# Minibinder design against a Poaceae AB hydrolase-1 domain-containing protein

Target sequence: FQVELVILVGHGSGGLSLIHAMHQFVDRIRQAIFVAATMLPFGLQTDEDKKDGLPTLPENEINLIFGTGADDPPTTAVLRPEFQRERLSQQSPEEESVLASMLMRPWPVTAISTASFEGDDERLNRIKRVFIKTERDHMLNPQQQDSMIKKWPPSEVLEIDTDHSPFFSAPEQLFNLIVKSL

Starting binder sequence: MRFPSPNPYVDLGLLELDPDGRPVVRVVVRDLKRDPRFQRRFRRAMRDLPLIHAARHGGLSPAFVIRD

The two are predicted to dock like this:
């Protein structure tokens, strides 16, 4: 019997959504494609996981928002506007950079940074994984991407010479790489 | 298909585009490789999804599903 299977594509912290789905629905997923994305089999359990899988940005570039009070962890983070293009989209057309900045809600930092999953990574290895590495990424830098790839090697690594946002900076090339990997 | 998340702040990304006037990436792998009409739809969605994600959840970190 063959169950209908899906292909997941995740970018950045959306890789955690992919990992979560892979633990829950391993037999429903044929392939997972990580585009400059957090690819850690148990999410963010350890300090080493967080070093590999989360942006490491200077404190002066980020505003933390304590939506449940000063005694609780921050709820969200906002990259200060003057750093947004440099970190997210420095090789992208200015129009997309500006539009993304105008639309962007605060990032749910604590929910993302505490995302961890239990399970057996051997079962996850039944799912084909492809990593599309962004070579000029200032958000999840190439060294962080390489570390995740080395620690949990995917079936295929493809490279795109872009910022963190290849869907803006090189949309045709990103499309071709995704289709090639299918 | 949507995948549930045990933490709603982590479930940022299994987006399907709303079919109300916008294409949904509901193509099989075969059509995506062969039909330029579906290819154009997919490329357009790939640009729009990060913007929709930023507006709904924050960040540019979409996740989405392609049907096999």
């Amino acid at each position: 019997f063959q169950v209908e299977l899906v292909i997941l594509v995740g970018h950045g912290s959306g890789g955690l959504s992919l990992i979560h789905a892979m633990h829950q629905f391993v037999d429903r997923i044929r392939q997972a494609i990580f585009v400059a994305a957090t690819m850690l089999p148990f999410g963010l359990q350890t300090d080493e996981d967080k070093k590999d899988g989360l942006p490491t940005l200077p404190e002066n570039e980020i505003n933390l928002i304590f939506g449940t009070g000063a005694d609780d962890p921050p709820t969200t983070a906002v990259l200060r506007p003057e750093f947004q293009r440099e970190r997210l989209s420095q090789q992208s057309p200015e129009e997309e950079s500006v539009l993304a900045s105008m639309l962007m809600r605060p990032w749910p930092v604590t929910a993302i940074s505490t995302a961890s999953f239990e399970g057996d990574d051997e079962r996850l290895n039944r799912i084909k994984r492809v990593f599309i590495k962004t070579e000029r990424d200032h958000m999840l830098n190439p060294q962080q991407q390489d570390s995740m790839i080395k620690k949990w090697p995917p079936s295929e690594v493809l490279e795109i010479d872009t910022d963190h946002s290849p869907f803006f900076s090189a949309p045709e090339q990103l499309f071709n790489l995704i289709v090639k990997s299918l | 298909m949507r995948f549930p998340s045990p933490n709603p702040y982590v479930d940022l990304g299994l987006l399907e585009l709303d079919p109300d006037g916008r294409p949904v990436v509901r193509v099989v792998v075969r059509d995506l490789k062969r039909d330029p009409r579906f290819q154009r739809r997919f490329r357009r969605a790939m640009r729009d999804l990060p913007l929709i994600h930023a507006a709904r959840h924050g960040g540019l970190s979409p996740a989405f599903v392609i049907r096999d």

All structures and effects on binding described here are computed predictions, plausible estimates rather than measurements.

## 1. V10I and A54F

Together, V10I and A54F are predicted to be strongly deleterious. In the parent sequence, binder Val10 makes no consistent target contact, while Ala54, in the binder's helix, rests against target Met104 and forms a backbone hydrogen bond with target Arg105. The variant cannot be placed reliably on the target. A phenyl ring may be too large for such a close approach, though V10I could also contribute.

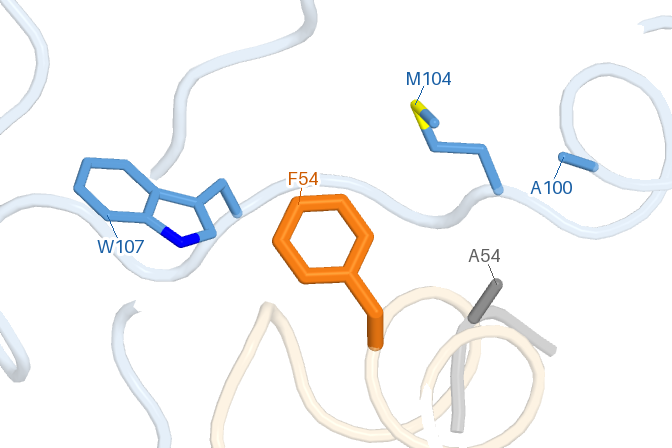
A54F near target Ala100, Met104 and Trp107, with the old side chain in gray, the new one in orange and target residues in blue. Each close-up shows one of several predicted models, with close polar atoms joined by dashes; a bond that most other predictions lack is treated as absent in the text.

## 2. R2S, L17F and P50A

The combination of R2S, L17F and P50A is predicted to improve binding. Binder positions 2 and 17 have no persistent target contact before or after, and Ala50 lies against target Phe167 just as proline did. Binder Arg43 gains contact with target Pro171, while binder Asp68 loses its salt bridge to target Arg30. Replacing a proline may steady the helix, but no mutation is tested alone. All three enter the parent sequence.

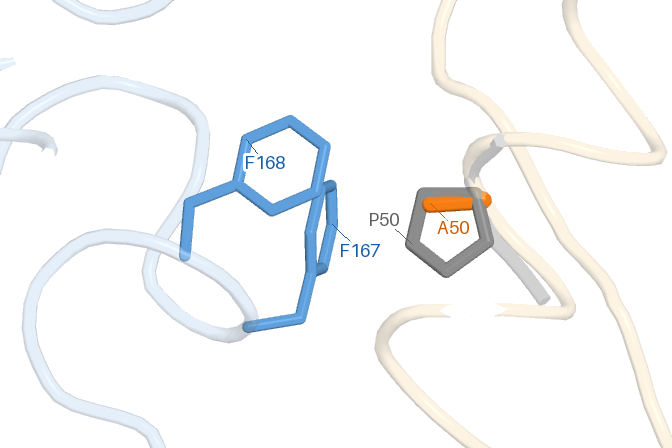
P50A beside target Phe167 and Phe168.

## 3. Q39Y and A55V

Q39Y with A55V is predicted to impair binding. In the binder's helix, Gln39 touches target Phe175, and tyrosine extends this contact to Pro171 and Glu172. Val55 presses more closely on target Leu103 than alanine does and makes a backbone hydrogen bond to target Arg105. However, binder Arg43 loses its packing against target Glu172 and Phe175, so the tyrosine may simply displace a useful neighbor. Neither mutation is kept.

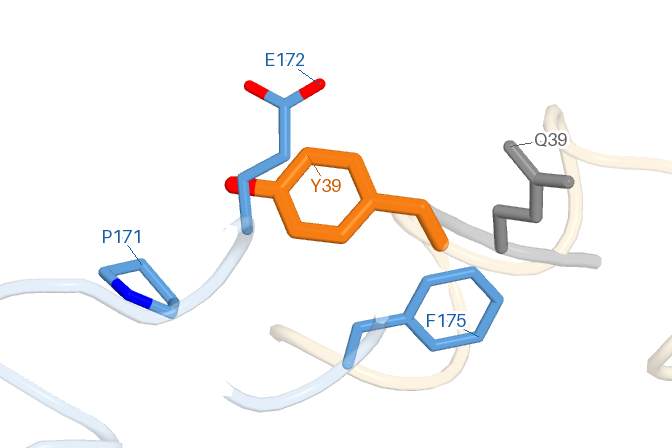
Q39Y with target Pro171, Glu172 and Phe175.

## 4. A50I and G59V

The variant carrying A50I and G59V is predicted to be very harmful to binding. In the parent sequence, binder Ala50 sits against target Phe167, and Gly59, in the loop after the helix, grazes target Met104, Arg105 and Trp107. No trustworthy complex emerges for the variant. Both mutations add branched bulk close to the target, and valine may also forbid a backbone turn that glycine allows.

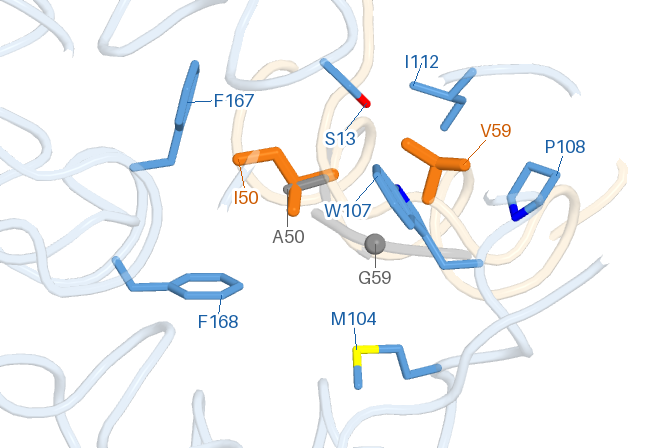
G59V and A50I among target Ser13, Met104, Trp107, Pro108, Ile112, Phe167 and Phe168.

## 5. A54G and G59V

Pairing A54G with G59V is predicted to impair binding severely. The binding mode becomes uncertain, leaving no new contacts to examine. Glycine at binder position 54 removes the methyl group that meets target Met104 and tends to loosen a helix. G59V is shared with variant 4, which casts suspicion on it without separating it from either partner.

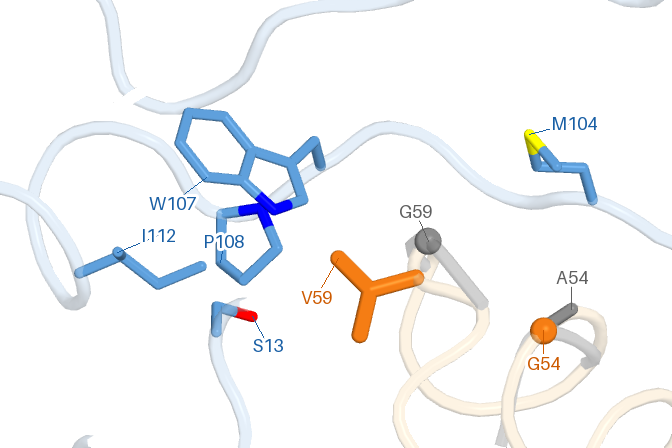
G59V and A54G near target Ser13, Met104, Trp107, Pro108 and Ile112.

## 6. Q39R, F42I and F64Y

Q39R, F42I and F64Y are jointly predicted to be highly deleterious. In the parent sequence, binder Gln39 and Phe42 both lean on target Phe175. Binder Phe64 belongs to a strand that pairs with the target, touching Val9 and hydrogen bonding to its backbone. The variant has no dependable placement. Losing the aromatic contact between Phe42 and Phe175 is one possible cause.

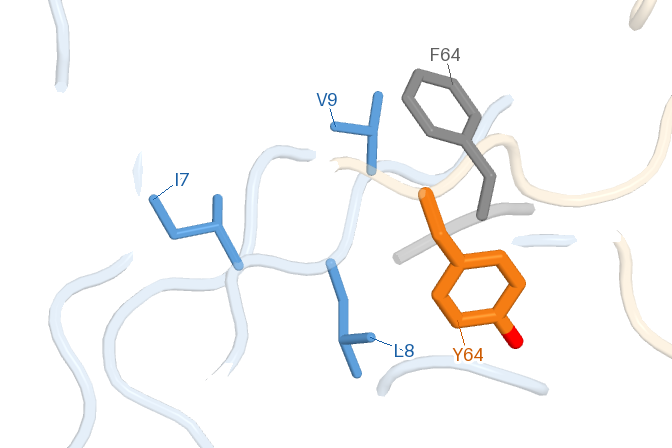
F64Y alongside target Ile7, Leu8 and Val9.

## 7. G58M and V65W

Introducing G58M and V65W is predicted to be very harmful. Binder Gly58 skims the target loop from Met104 to Trp107, and binder Val65, on the pairing strand, fits against target Val6 and Leu8. The prediction does not settle on a bound arrangement for the variant. Both replacements are much larger and could crowd their sites, so the parent sequence stays unchanged.

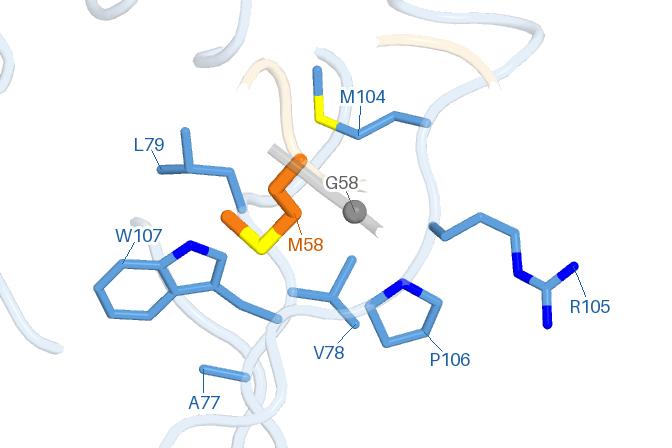
G58M near target Ala77, Val78, Leu79, Met104, Arg105, Pro106 and Trp107.

## 8. L51F and F64Y

L51F combined with F64Y is predicted to be beneficial. Binder Leu51 occupies a hydrophobic patch formed by target Leu99, Ala100, Leu103 and Phe168. Phenylalanine keeps these contacts and also reaches target Glu96, perhaps filling the patch more completely. Binder Tyr64 retains the packing and backbone bond with target Val9, and the salt bridge from binder Asp68 to target Arg30 returns.

Both mutations join the parent sequence. Tyr64 is evidently tolerated here, which points toward Q39R or F42I as the problem in variant 6.

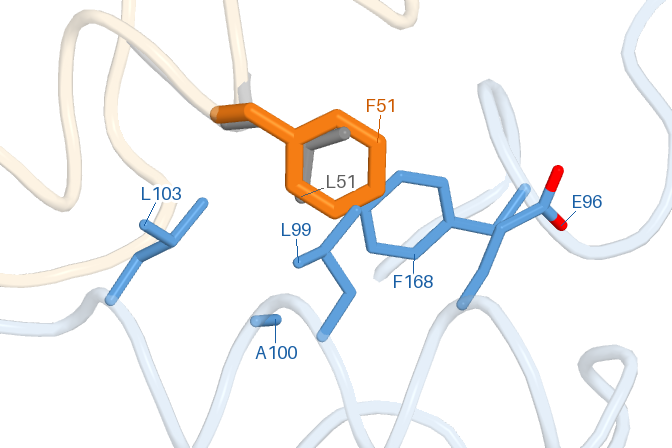
L51F with target Glu96, Leu99, Ala100, Leu103 and Phe168.

## 9. Q39K and Y64F

Q39K together with the reversion Y64F is predicted to impair binding greatly. Binder Lys39 keeps the contact with target Phe175, adds Glu172 and hydrogen bonds to Asn176, while binder Arg43 loses its packing against Glu172. Binder Phe64 meets target Val9 just as tyrosine does. These contacts do not explain so large a drop, and the variant is discarded.

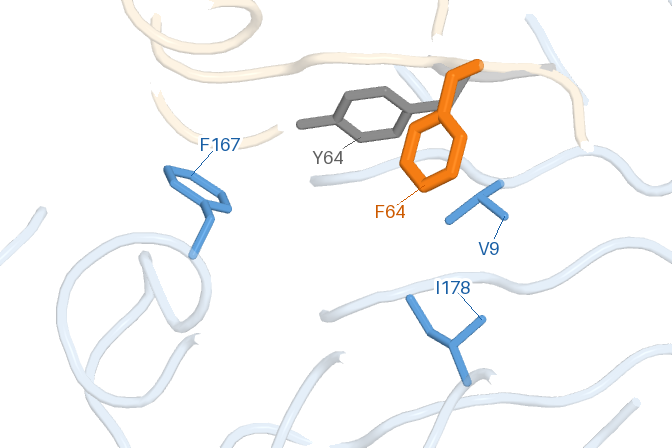
Y64F beside target Val9, Phe167 and Ile178.

## 10. Q39F and A63Q

The pair Q39F and A63Q is predicted to be deleterious. Like tyrosine before it, binder Phe39 spreads over target Pro171, Glu172 and Phe175, and binder Arg43 again loses Glu172. Binder Ala63 lightly brushes target Val9, Gly10, Gly14, Ser17 and Leu18, whereas glutamine brushes only Val9 and Ser17. The binder shifts, and its Ser61 loses its hydrogen bonds to target Ser13. These losses may outweigh the wider aromatic contact. Neither mutation is retained.

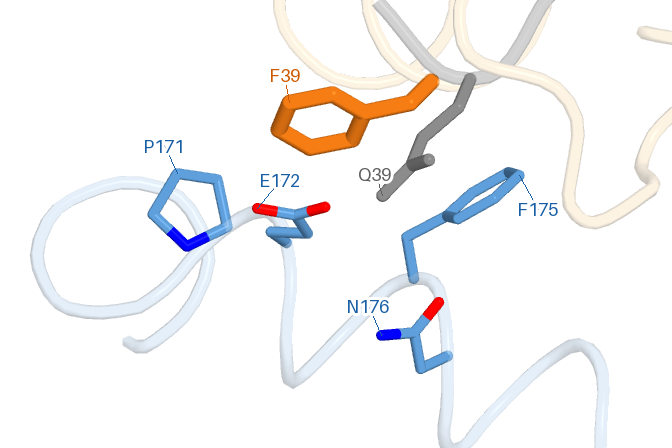
Q39F with target Pro171, Glu172, Phe175 and Asn176.

## 11. A54V and Y64E

A54V plus Y64E is predicted to be severely harmful, and no credible complex is obtained. Valine is bulkier and less suited to a helix than binder Ala54, which lies against target Met104. Glutamate replaces the binder ring beside target Val9 with a charge that would be costly to bury. Either could be responsible.

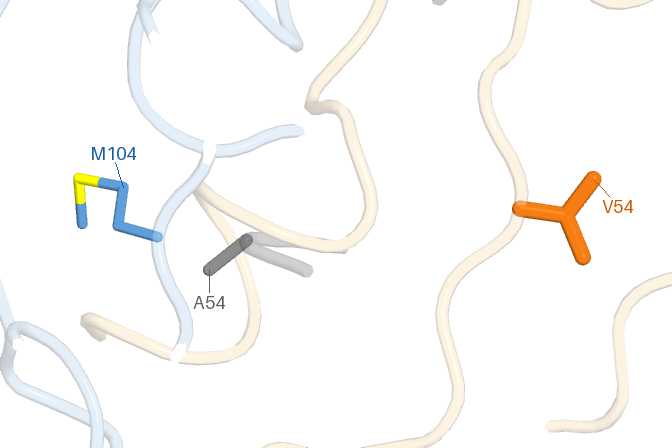
A54V next to target Met104, with the variant laid onto the earlier design's pose.

## 12. F17D, G58W and R67Y

F17D, G58W and R67Y are predicted to impair binding sharply. In the current parent sequence, binder Phe17 rests on target Ser17 and His20, Gly58 skims the target's Met104–Trp107 loop, and Arg67 only grazes target Glu4 and Val6. The variant's position on the target is unresolved. Aspartate removes an aromatic surface, and tryptophan repeats the enlargement of position 58 seen in variant 7, but their effects cannot be separated.

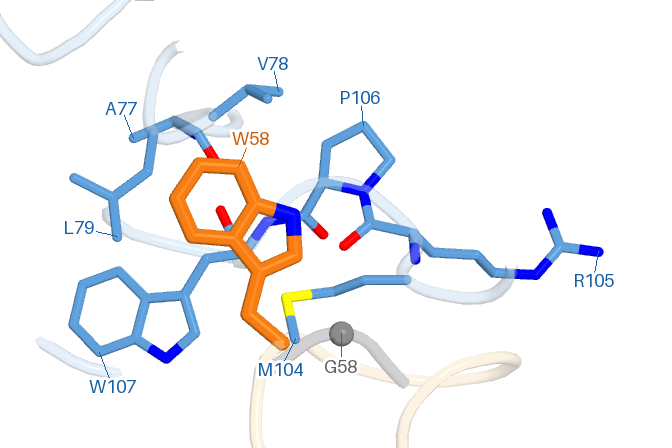
G58W, laid onto the earlier design's pose, near target Ala77, Val78, Leu79, Met104, Arg105, Pro106 and Trp107.

## 13. A63R and V65T

A63R with V65T is predicted to be neutral. Binder Arg63 lies against target Ser17 and Leu18, which alanine only brushes. Binder Thr65, similar in shape to valine, preserves the contacts with target Val6 and Leu8. Binder Tyr64 gains a hydrogen bond to target His11, while binder Ile66 loses contact with target Val9. Gains and losses may cancel, and the parent sequence is unchanged.

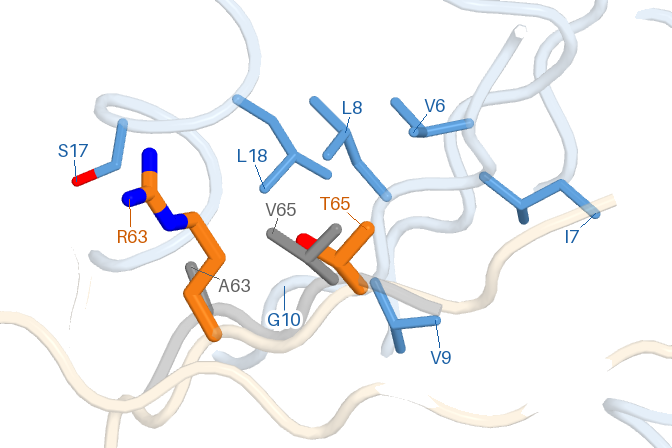
A63R and V65T with target Val6, Ile7, Leu8, Val9, Gly10, Ser17 and Leu18.

## 14. A55D and Y64P

Combining A55D and Y64P is predicted to be strongly deleterious. In the parent sequence, the backbones of binder Ala55 and Tyr64 hydrogen bond to target Arg105 and Val9, respectively. The variant yields no convincing bound structure. Proline lacks an amide hydrogen and probably disrupts strand pairing, while aspartate is a poor helix former and would put a charge near target Leu103.

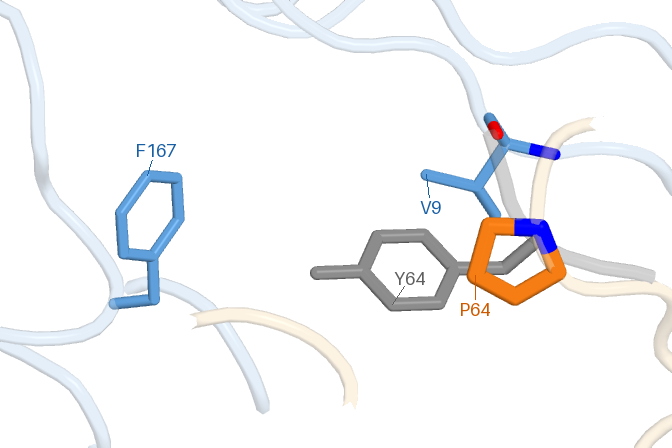
Y64P beside target Val9 and Phe167.

## 15. M1S and Q39K

M1S and Q39K together are predicted to improve binding greatly. Binder Met1 has no lasting target contact, whereas serine lightly touches target Phe175 and Val179. Binder Lys39 rests against Phe175, as glutamine does. Binder Phe3 now settles onto target Phe175, Val179 and Leu182, although binder Leu60 loses target Leu88 and Met104, and binder Ile66 loses target Val9.

The repositioned N-terminus may account for the gain. Q39K also appears in variant 9, so its effect seems to depend on context, or Y64F causes the loss there. Both new mutations are kept.

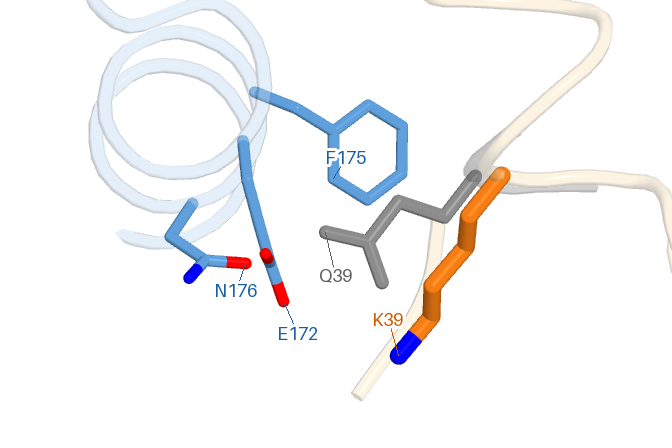
Q39K with target Glu172, Phe175 and Asn176.

## The resulting design

Variant 15 is the best overall, with a confidently modelled interface and much better predicted binding than the start. It carries M1S, R2S, L17F, Q39K, P50A, L51F and F64Y.

Final binder sequence: SSFPSPNPYVDLGLLEFDPDGRPVVRVVVRDLKRDPRFKRRFRRAMRDLAFIHAARHGGLSPAYVIRD

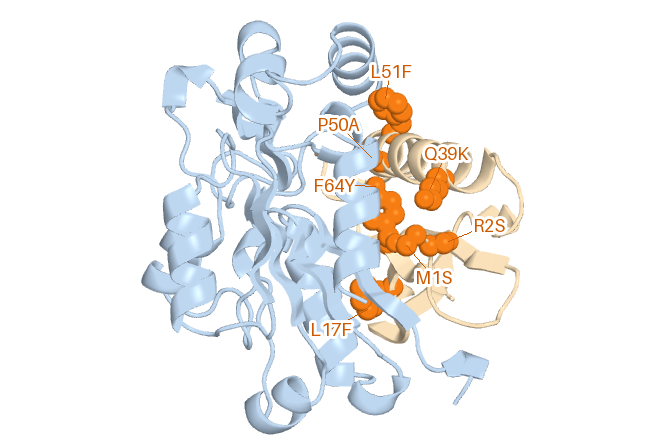
The whole final complex, with the target in pale blue, the binder in pale orange and side chains that differ from the start as orange spheres.

## What the target wants from a binder

The predictions favor a binder strand and loop that follow the target's backbone, with Ile66, Tyr64 and Pro62 bonding to target Ile7, Val9 and His11, and Ser61 to target Ser13. Binder position 64 suits an aromatic residue, probably tyrosine, and position 65 a compact branched one.

In the binder's helix, they favor phenylalanine at 51 for the patch around target Leu99, Leu103 and Phe168, and Arg47 for a salt bridge with target Glu96. Binder Phe3, Phe38, Phe42, Arg43 and the flexible Lys39 surround target Phe175, while binder Phe17 covers target Ser17, His20 and Ala21. Where the binder runs close to target Phe167 and the Met104–Trp107 loop, the preference is for alanine at 50, 54 and 55 and glycine at 58 and 59.

The predictions disfavor bulk at those small positions, an aromatic ring at 39, and proline or glutamate at 64. Because every variant combines mutations, each single-position preference remains an inference.